# Nanobody variants against a cytochrome c domain-containing protein

The target was a cytochrome c domain-containing protein from Pseudomonadota.

Target sequence: MKLFARTAFAAALLGSASFAGSIAPSDVQFGESGEIQASLTGVAGDAANGRKLFMNRKKGNCLACHVNTEMSEQTFHGEVGPELDGVADRYETEGLRGILVNSKMMFEGTIMPAFYKDAGYNRTLKKFIGKTILEAQEVEDVLAYLLTLKE

Starting nanobody, numbered sequentially: QVQLVESGGGLVQTGDSLRLSCAASGRTFGFYAMGWFRQAPGKERELVAAIGIGKGKTYYADFAKGRFTISRDNAKNMLYLRMSSLKPEDTAVYYCAATNNMRDYLSEEKYKYWGQGTQVTVSS

Predicted complex (target, then binder):
Amino acid sequence: MKLFARTAFAAALLGSASFAGSIAPSDVQFGESGEIQASLTGVAGDAANGRKLFMNRKKGNCLACHVNTEMSEQTFHGEVGPELDGVADRYETEGLRGILVNSKMMFEGTIMPAFYKDAGYNRTLKKFIGKTILEAQEVEDVLAYLLTLKE
Amino acid sequence: QVQLVESGGGLVQTGDSLRLSCAASGRTFGFYAMGWFRQAPGKERELVAAIGIGKGKTYYADFAKGRFTISRDNAKNMLYLRMSSLKPEDTAVYYCAATNNMRDYLSEEKYKYWGQGTQVTVSS
């Protein structure tokens, strides 16, 4: 059916849905306080992979600034940012998603990077054109890991 | 850590306006939800108003709605409470407080950092 062919073409646009369908960085909808209601992918995060991404120096690199006692096997935890122990008891899922995607939408003046933003990276410009630090599912994986960090 | 110091209290008359200020020290003021609490003699301390992070959703106790305005200036590390149409019942020590709990910044027990308080006295 021609309509299916066009639907498949629109699905190719999709980026969205079905997709594979990640919400593109420019399409992310932030609430008034910087929260994000919708999953970026519609696929549950993998907390084990999120844990790996959290400490990966080319991805989350979160230990550079945050103490996280669940990762006591890692020897260096920076203290520039707040400790993450118990963070799941202090923030809703939607708040943590917003912080990971672009913390500047929640915390004016923060130095925490926007992990899911493909514009405005100025440091080594060319290598980030059209890319984010974390992919959409990687954000959801780190989020799933963060949600395990309870008192 | 954050340290909080209130100012702007004093003796005023019924119907007057007054602005309380709270100066925060520490680089992390913008990471906290903030509240104003008050305690009248012989009464329990009660929430007056609270404000979230960022553009900050505000909350007001019923007695404060329409008369009091909470606001924050993250660049100056300041929290404010503008009080208008003051009544003798508003006489209390007013406290500035901060919490890192974004799930609940309306409950007093979530507030870990407190100022010393500033006295507001509203005469008849």

All structures and binding effects were computed, not measured.

## F31→W, K57→L and R103→G

Binder F31 lay against target F107, and K57 grazed target S33. R103 ran along target D89 to E92, hydrogen-bonding to the backbone of A88, R90 and Y91 and forming a salt bridge with E92. With these changes introduced, binding was predicted to weaken. No reliable pose emerged, possibly because glycine removed the side chain that had gripped that stretch.

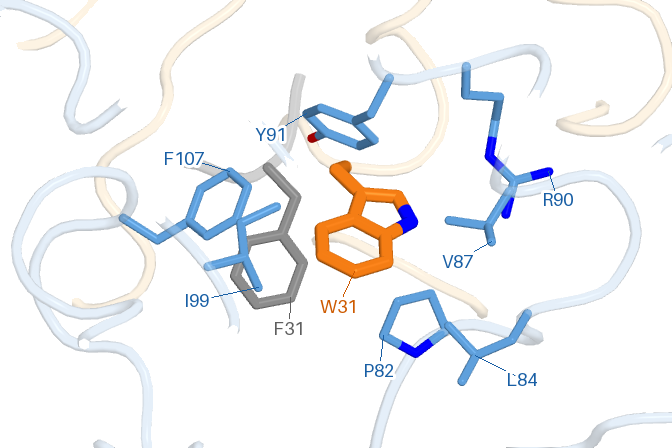
F31→W near target P82, Y91 and F107, with the old side chain gray, the new one orange and target residues blue. These views use one predicted model apiece and draw its polar contacts as dashes; the discussion ignores those that don't recur across predictions.

## G54→A and R103→T

In the starting design, G54 brushed target M106 and R103 held target A88 to E92. Predicted binding after the two changes was reduced, and the starting design was retained. This variant could not be placed confidently either, which again suggested a cost to shortening residue 103.

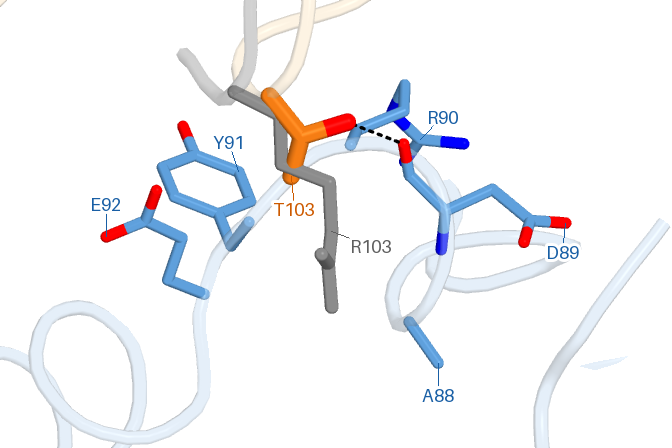
R103→T beside target A88 to E92.

## G30→R, N101→Y and R103→K

Binder G30 only skimmed target F107, as N101 did target D89 and R90, while R103 paired with target E92. Checked in silico, the variant looked like an upgrade and became the running best.

Y101 packed against target D89, R90 and E151 and hydrogen-bonded to E151, while R30 bonded to the backbone of target E108. K103 lost the salt bridge and the bond to target Y91 but kept arginine's other contacts. Tyrosine's broad ring and polar tip may have supplied much of the gain.

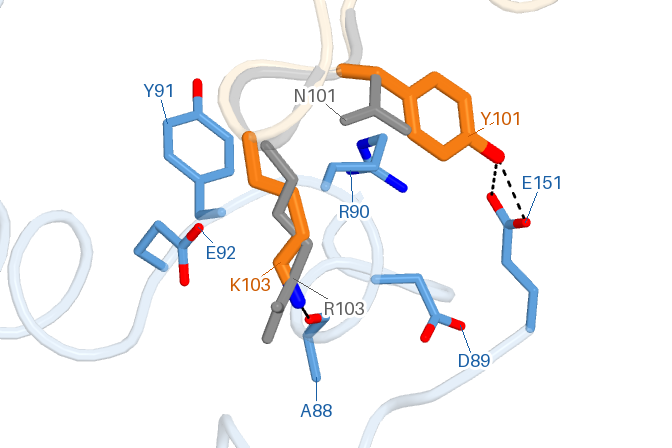
R103→K and N101→Y near target A88 to E92 and E151, with the old binder laid onto the new pose.

## R30→Y and G54→R

Binder R30 had bonded to the backbone of target E108, and G54 by now shared a backbone hydrogen bond with target M106. The changes gave a better predicted binder than the running best and were carried forward.

Y30 rested on target F107 and G109 and bonded to the backbone of G109 and T110. R54 lay against target M106 and bonded to the backbone of K104 and M105. Both plausibly helped by combining packing with hydrogen bonds to exposed backbone.

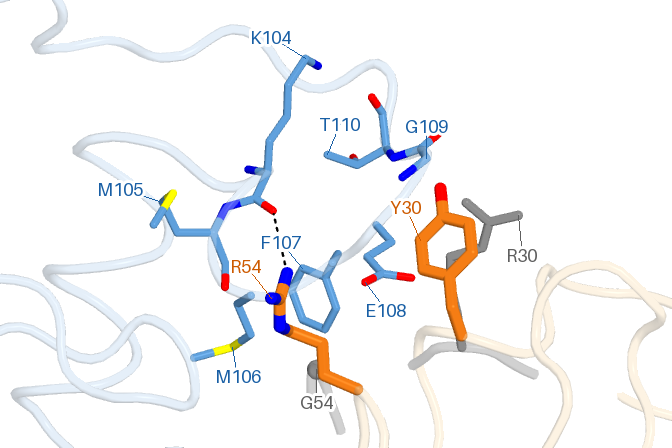
R30→Y and G54→R along target K104 to T110.

## Y30→G, R54→A and M102→E

Binder Y30 and R54 held the contacts just described, while M102 touched target Y91 and shared a backbone bond with R90. After the changes, the binder showed a predicted gain in affinity and became the running best.

G30 made no lasting contact, A54 stayed against target M106, and E102 reproduced methionine's contacts. Elsewhere, target S33 gained a hydrogen bond from the binder's K55 backbone and packing from K57, while I53 left target M106. The contacts did not clearly explain the gain, although smaller side chains may have let the loops settle more favorably.

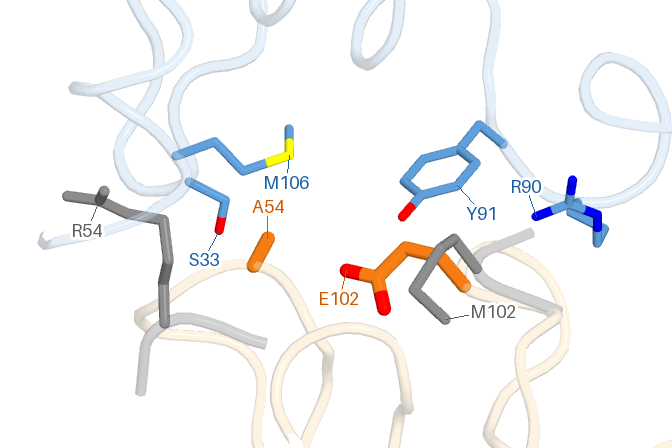
R54→A and M102→E near target S33, R90, Y91 and M106, with the old binder laid onto the new pose.

## I53→F, Y101→I and E102→H

Binder I53 touched target F107, Y101 spanned target D89, R90 and E151, and E102 met target R90 and Y91. With these changes in place, binding was predicted to weaken sharply.

F53 added target Y91 and M106, and H102 kept glutamate's contacts, but I101 reached only target R90. Binder A54 and K57 also lost their packing. Losing tyrosine's ring and hydroxyl was a plausible cause, as was displacement of CDR2 by the bulkier F53.

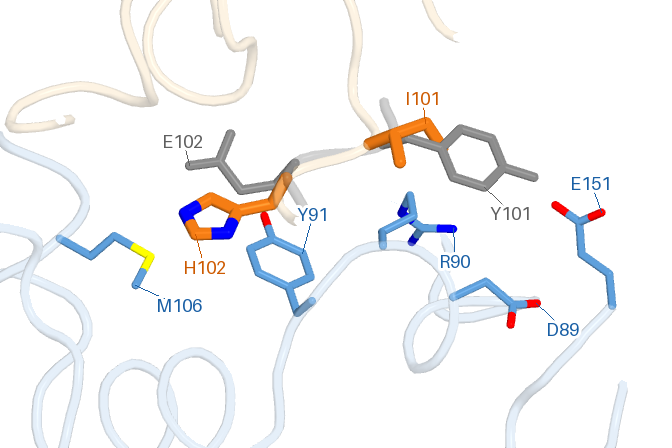
Y101→I and E102→H near target D89, R90, Y91 and E151.

## N100→T, Y101→S and K103→G

Binder N100 lay against target R90, and Y101 and K103 together covered target A88 to E92 and E151. Computed binding after these changes was greatly reduced. The variant had no dependable pose, probably because the short replacements removed much of CDR3's contact surface.

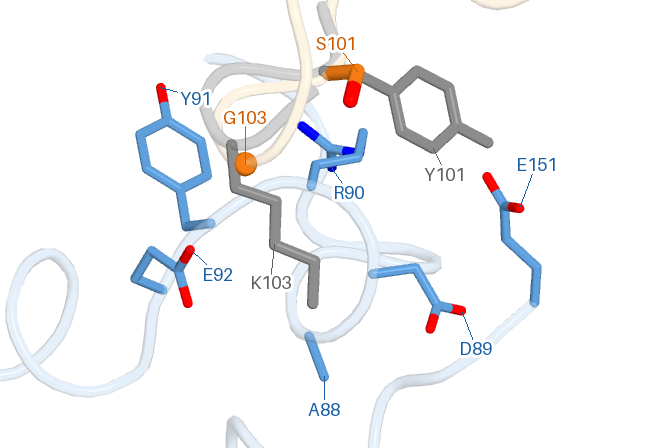
K103→G and Y101→S near target A88 to E92 and E151, with the variant laid onto the earlier pose.

## I53→R, N100→R and Y101→V

In the running best, I53 met target F107, N100 and Y101 met target R90, and Y101 also reached target D89 and E151. Checked in silico, the variant looked like a major downgrade. Its placement was uncertain, leaving no contacts to interpret. R100 may have repelled target R90, and valine lacked the hydroxyl that had bonded to target E151.

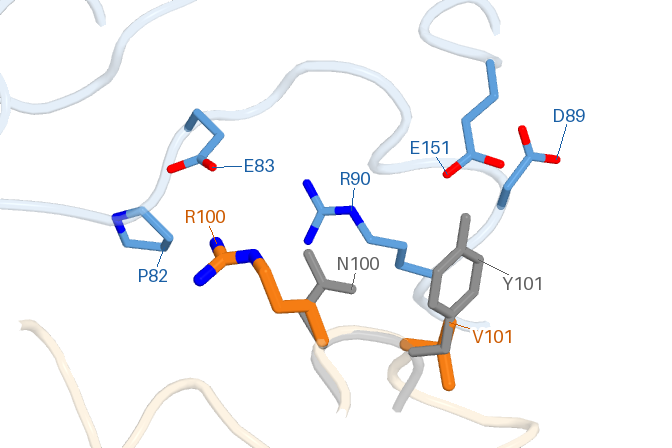
N100→R and Y101→V near target E83, D89, R90 and E151, with the variant laid onto the earlier pose.

## R27→T, F31→S and I53→W

Binder R27 formed a salt bridge with target E83, F31 now sat on target G81 and P82, and I53 touched target F107. The changes gave a far poorer predicted binder than the running best.

T27 had no stable contact, S31 kept only target P82, and W53 gained no partner beyond target F107. Binder K55 picked up target M106, while K57 left target S33. The lost charge pair and aromatic packing probably outweighed anything gained.

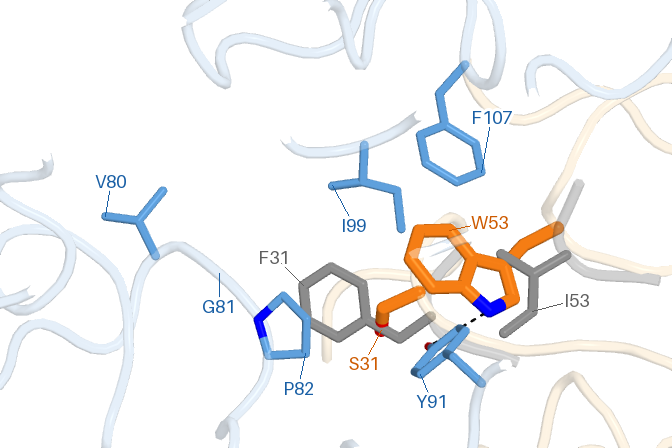
I53→W and F31→S near target G81, P82 and F107.

## F31→Y, K55→F and K57→H

Binder F31 covered target G81 and P82, the K55 backbone bonded to target S33 and M106, and K57 leaned on target S33. After the changes, the binder showed a loss in predicted affinity.

Y31 kept only target P82. F55 retained the bond to target S33 and packed against M105, M106 and E108, but lost the M106 backbone bond. H57 added a hydrogen bond to target S33. The new contacts apparently did not repay those lost, though the cause remained unclear.

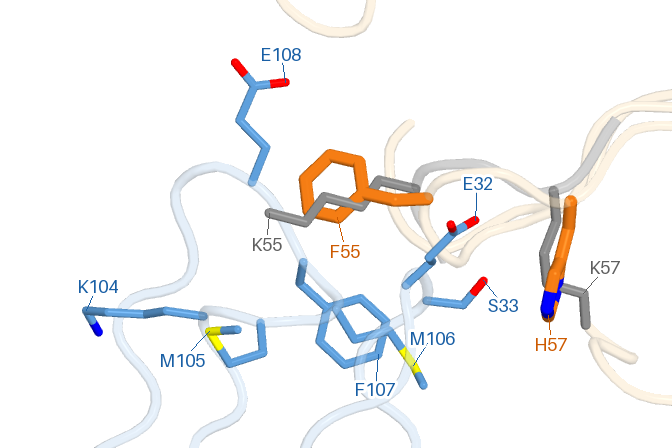
K55→F and K57→H near target S33, M105, M106 and E108.

## I53→N, N100→W and K103→Q

Binder I53 rested on target F107, N100 on target R90, and K103 along target A88 to E92. With these changes introduced, binding was expected to weaken substantially.

Yet N53 added a hydrogen bond to target Y91, W100 added packing with target P82, and Q103 added bonds to the backbone of target D89 and E92. Contacts alone did not explain the result. Removing a positive charge near acidic residues, or placing a polar group against target F107, may have been costly.

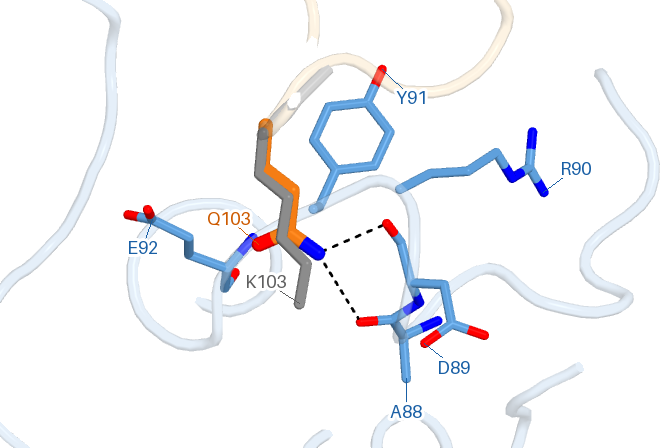
K103→Q beside target A88 to E92.

## F31→W and N100→W

Binder F31 lay over target G81 and P82, and N100 touched only target R90. Predicted binding after the two changes was improved, and both entered the running best.

W31 kept the same partners, while W100 packed against target E83 as well as R90. The larger rings probably covered this surface more fully. W100 had also appeared in the preceding variant, so a poor combination did not rule out each of its changes.

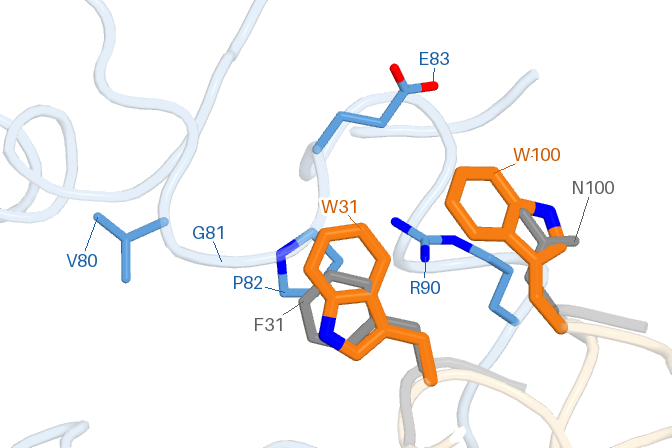
F31→W and N100→W near target G81, P82, E83 and R90.

## A54→G, W100→F and K103→R

Binder A54 now touched target S33 and M106, W100 met target E83 and R90, and K103 followed target A88 to E92. Checked in silico, the variant looked like a large downgrade, and no trustworthy pose emerged. Reduced packing at positions 54 and 100 may have contributed. Arginine had fitted at 103 in the starting design, so it could not simply be blamed.

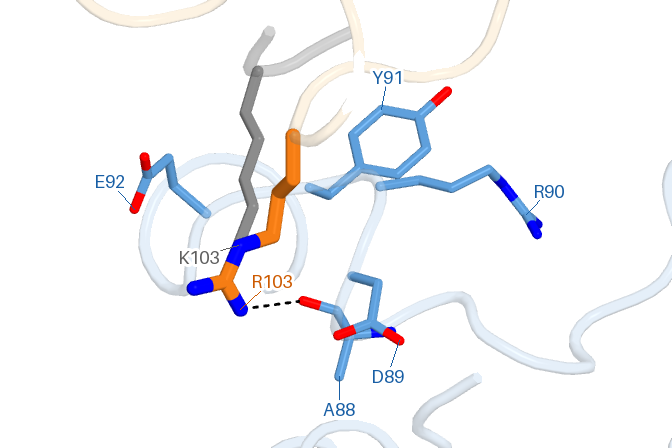
K103→R beside target A88 to E92.

## K57→S and Y101→G

Binder K57 only grazed target S33, whereas Y101 engaged target D89, R90 and E151. The changes gave a much poorer predicted binder than the running best.

S57 made no persistent contact, and G101 scarcely reached target R90 and Y91. The pose shifted: binder W31 traded target G81 for F107, I53 reached target Y91, T99 bonded to target R90, and A54 lost its packing. This suggested that tyrosine had helped to position the whole binder.

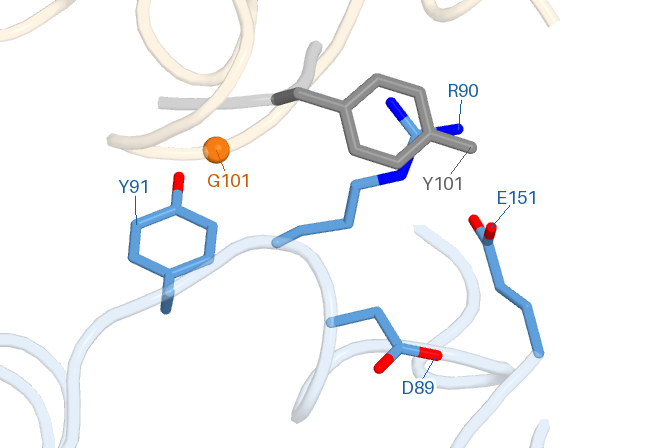
Y101→G near target D89, R90, Y91 and E151.

## W31→Y and K103→T

Binder W31 sat on target G81 and P82, and K103 spanned target A88 to E92. After the changes, the binder showed a large loss in modelled affinity.

Y31 touched target P82 and F107 and bonded to T110. T103 met only target E92, through packing and a hydrogen bond, and K55 lost its bond to target S33. Threonine was probably too short to stand in for lysine.

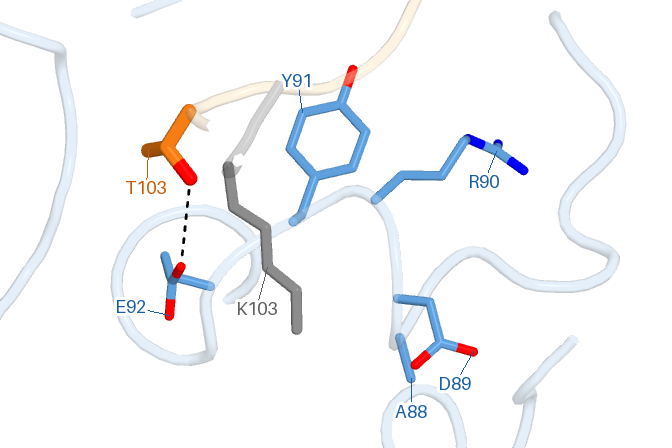
K103→T beside target A88 to E92.

## Y101→M and K103→M

Besides their packing, binder Y101 hydrogen-bonded to target E151 and K103 to the backbone of target A88. With both methionines introduced, binding was predicted to weaken markedly.

M101 touched only target R90. M103 preserved lysine's packing and backbone bond but lost the bond to target A88. Length without polar end groups appeared insufficient at this pair of positions.

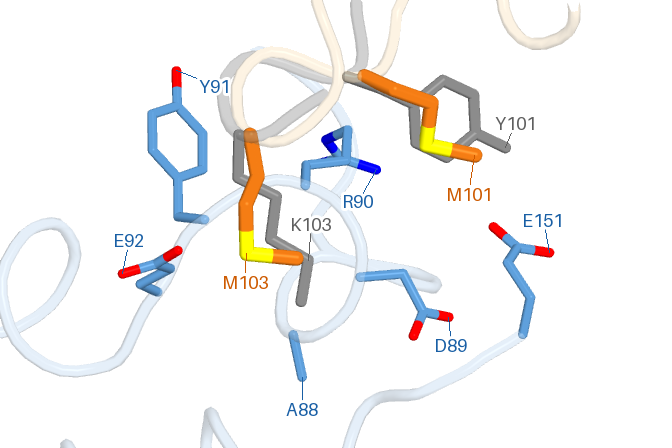
K103→M and Y101→M near target A88 to E92 and E151.

## The final design and what the target favored

The best design overall arose from the F31→W and N100→W variant and also carried G54→A, N101→Y, M102→E and R103→K relative to the start. It was predicted to bind far better than the starting nanobody, with a confidently modelled interface.

Final sequence: QVQLVESGGGLVQTGDSLRLSCAASGRTFGWYAMGWFRQAPGKERELVAAIGIAKGKTYYADFAKGRFTISRDNAKNMLYLRMSSLKPEDTAVYYCAATWYEKDYLSEEKYKYWGQGTQVTVSS

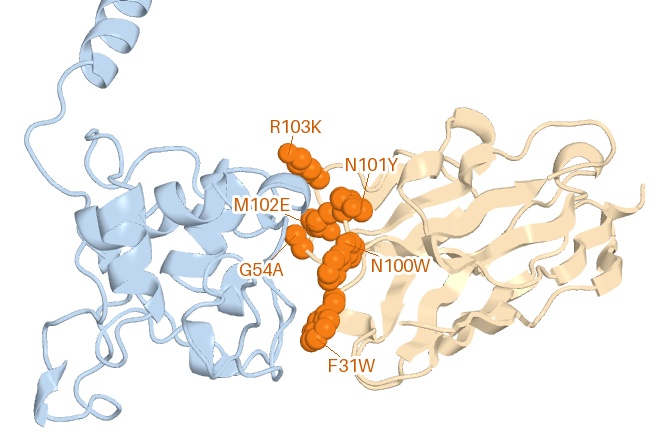
The final complex, with the target pale blue, the binder pale orange and side chains that differ from the start as orange spheres.

The predictions favored an interface carried by CDR3 along target A88 to E92. Binder Y101 supplied a ring for packing and a hydroxyl for target E151, and K103 supplied a long, positively charged side chain that reached the target backbone. Position 102 bonded to target R90 through its own backbone, whether methionine, glutamate or histidine occupied it.

Around this core, the predictions favored tryptophans at binder positions 31 and 100 over target G81 to E83 and R90, a moderately sized hydrophobic I53 against target F107, and a small A54 beside target S33 and M106, with the K55 backbone bonding to S33.

Every variant that replaced binder I53, Y101 or K103 fared far worse, although no change was tested alone. The predictions therefore argued against shortening residues 101 and 103, removing their hydroxyl or charge, putting bulky or polar residues at 53, and treating additional contacts as proof of improvement.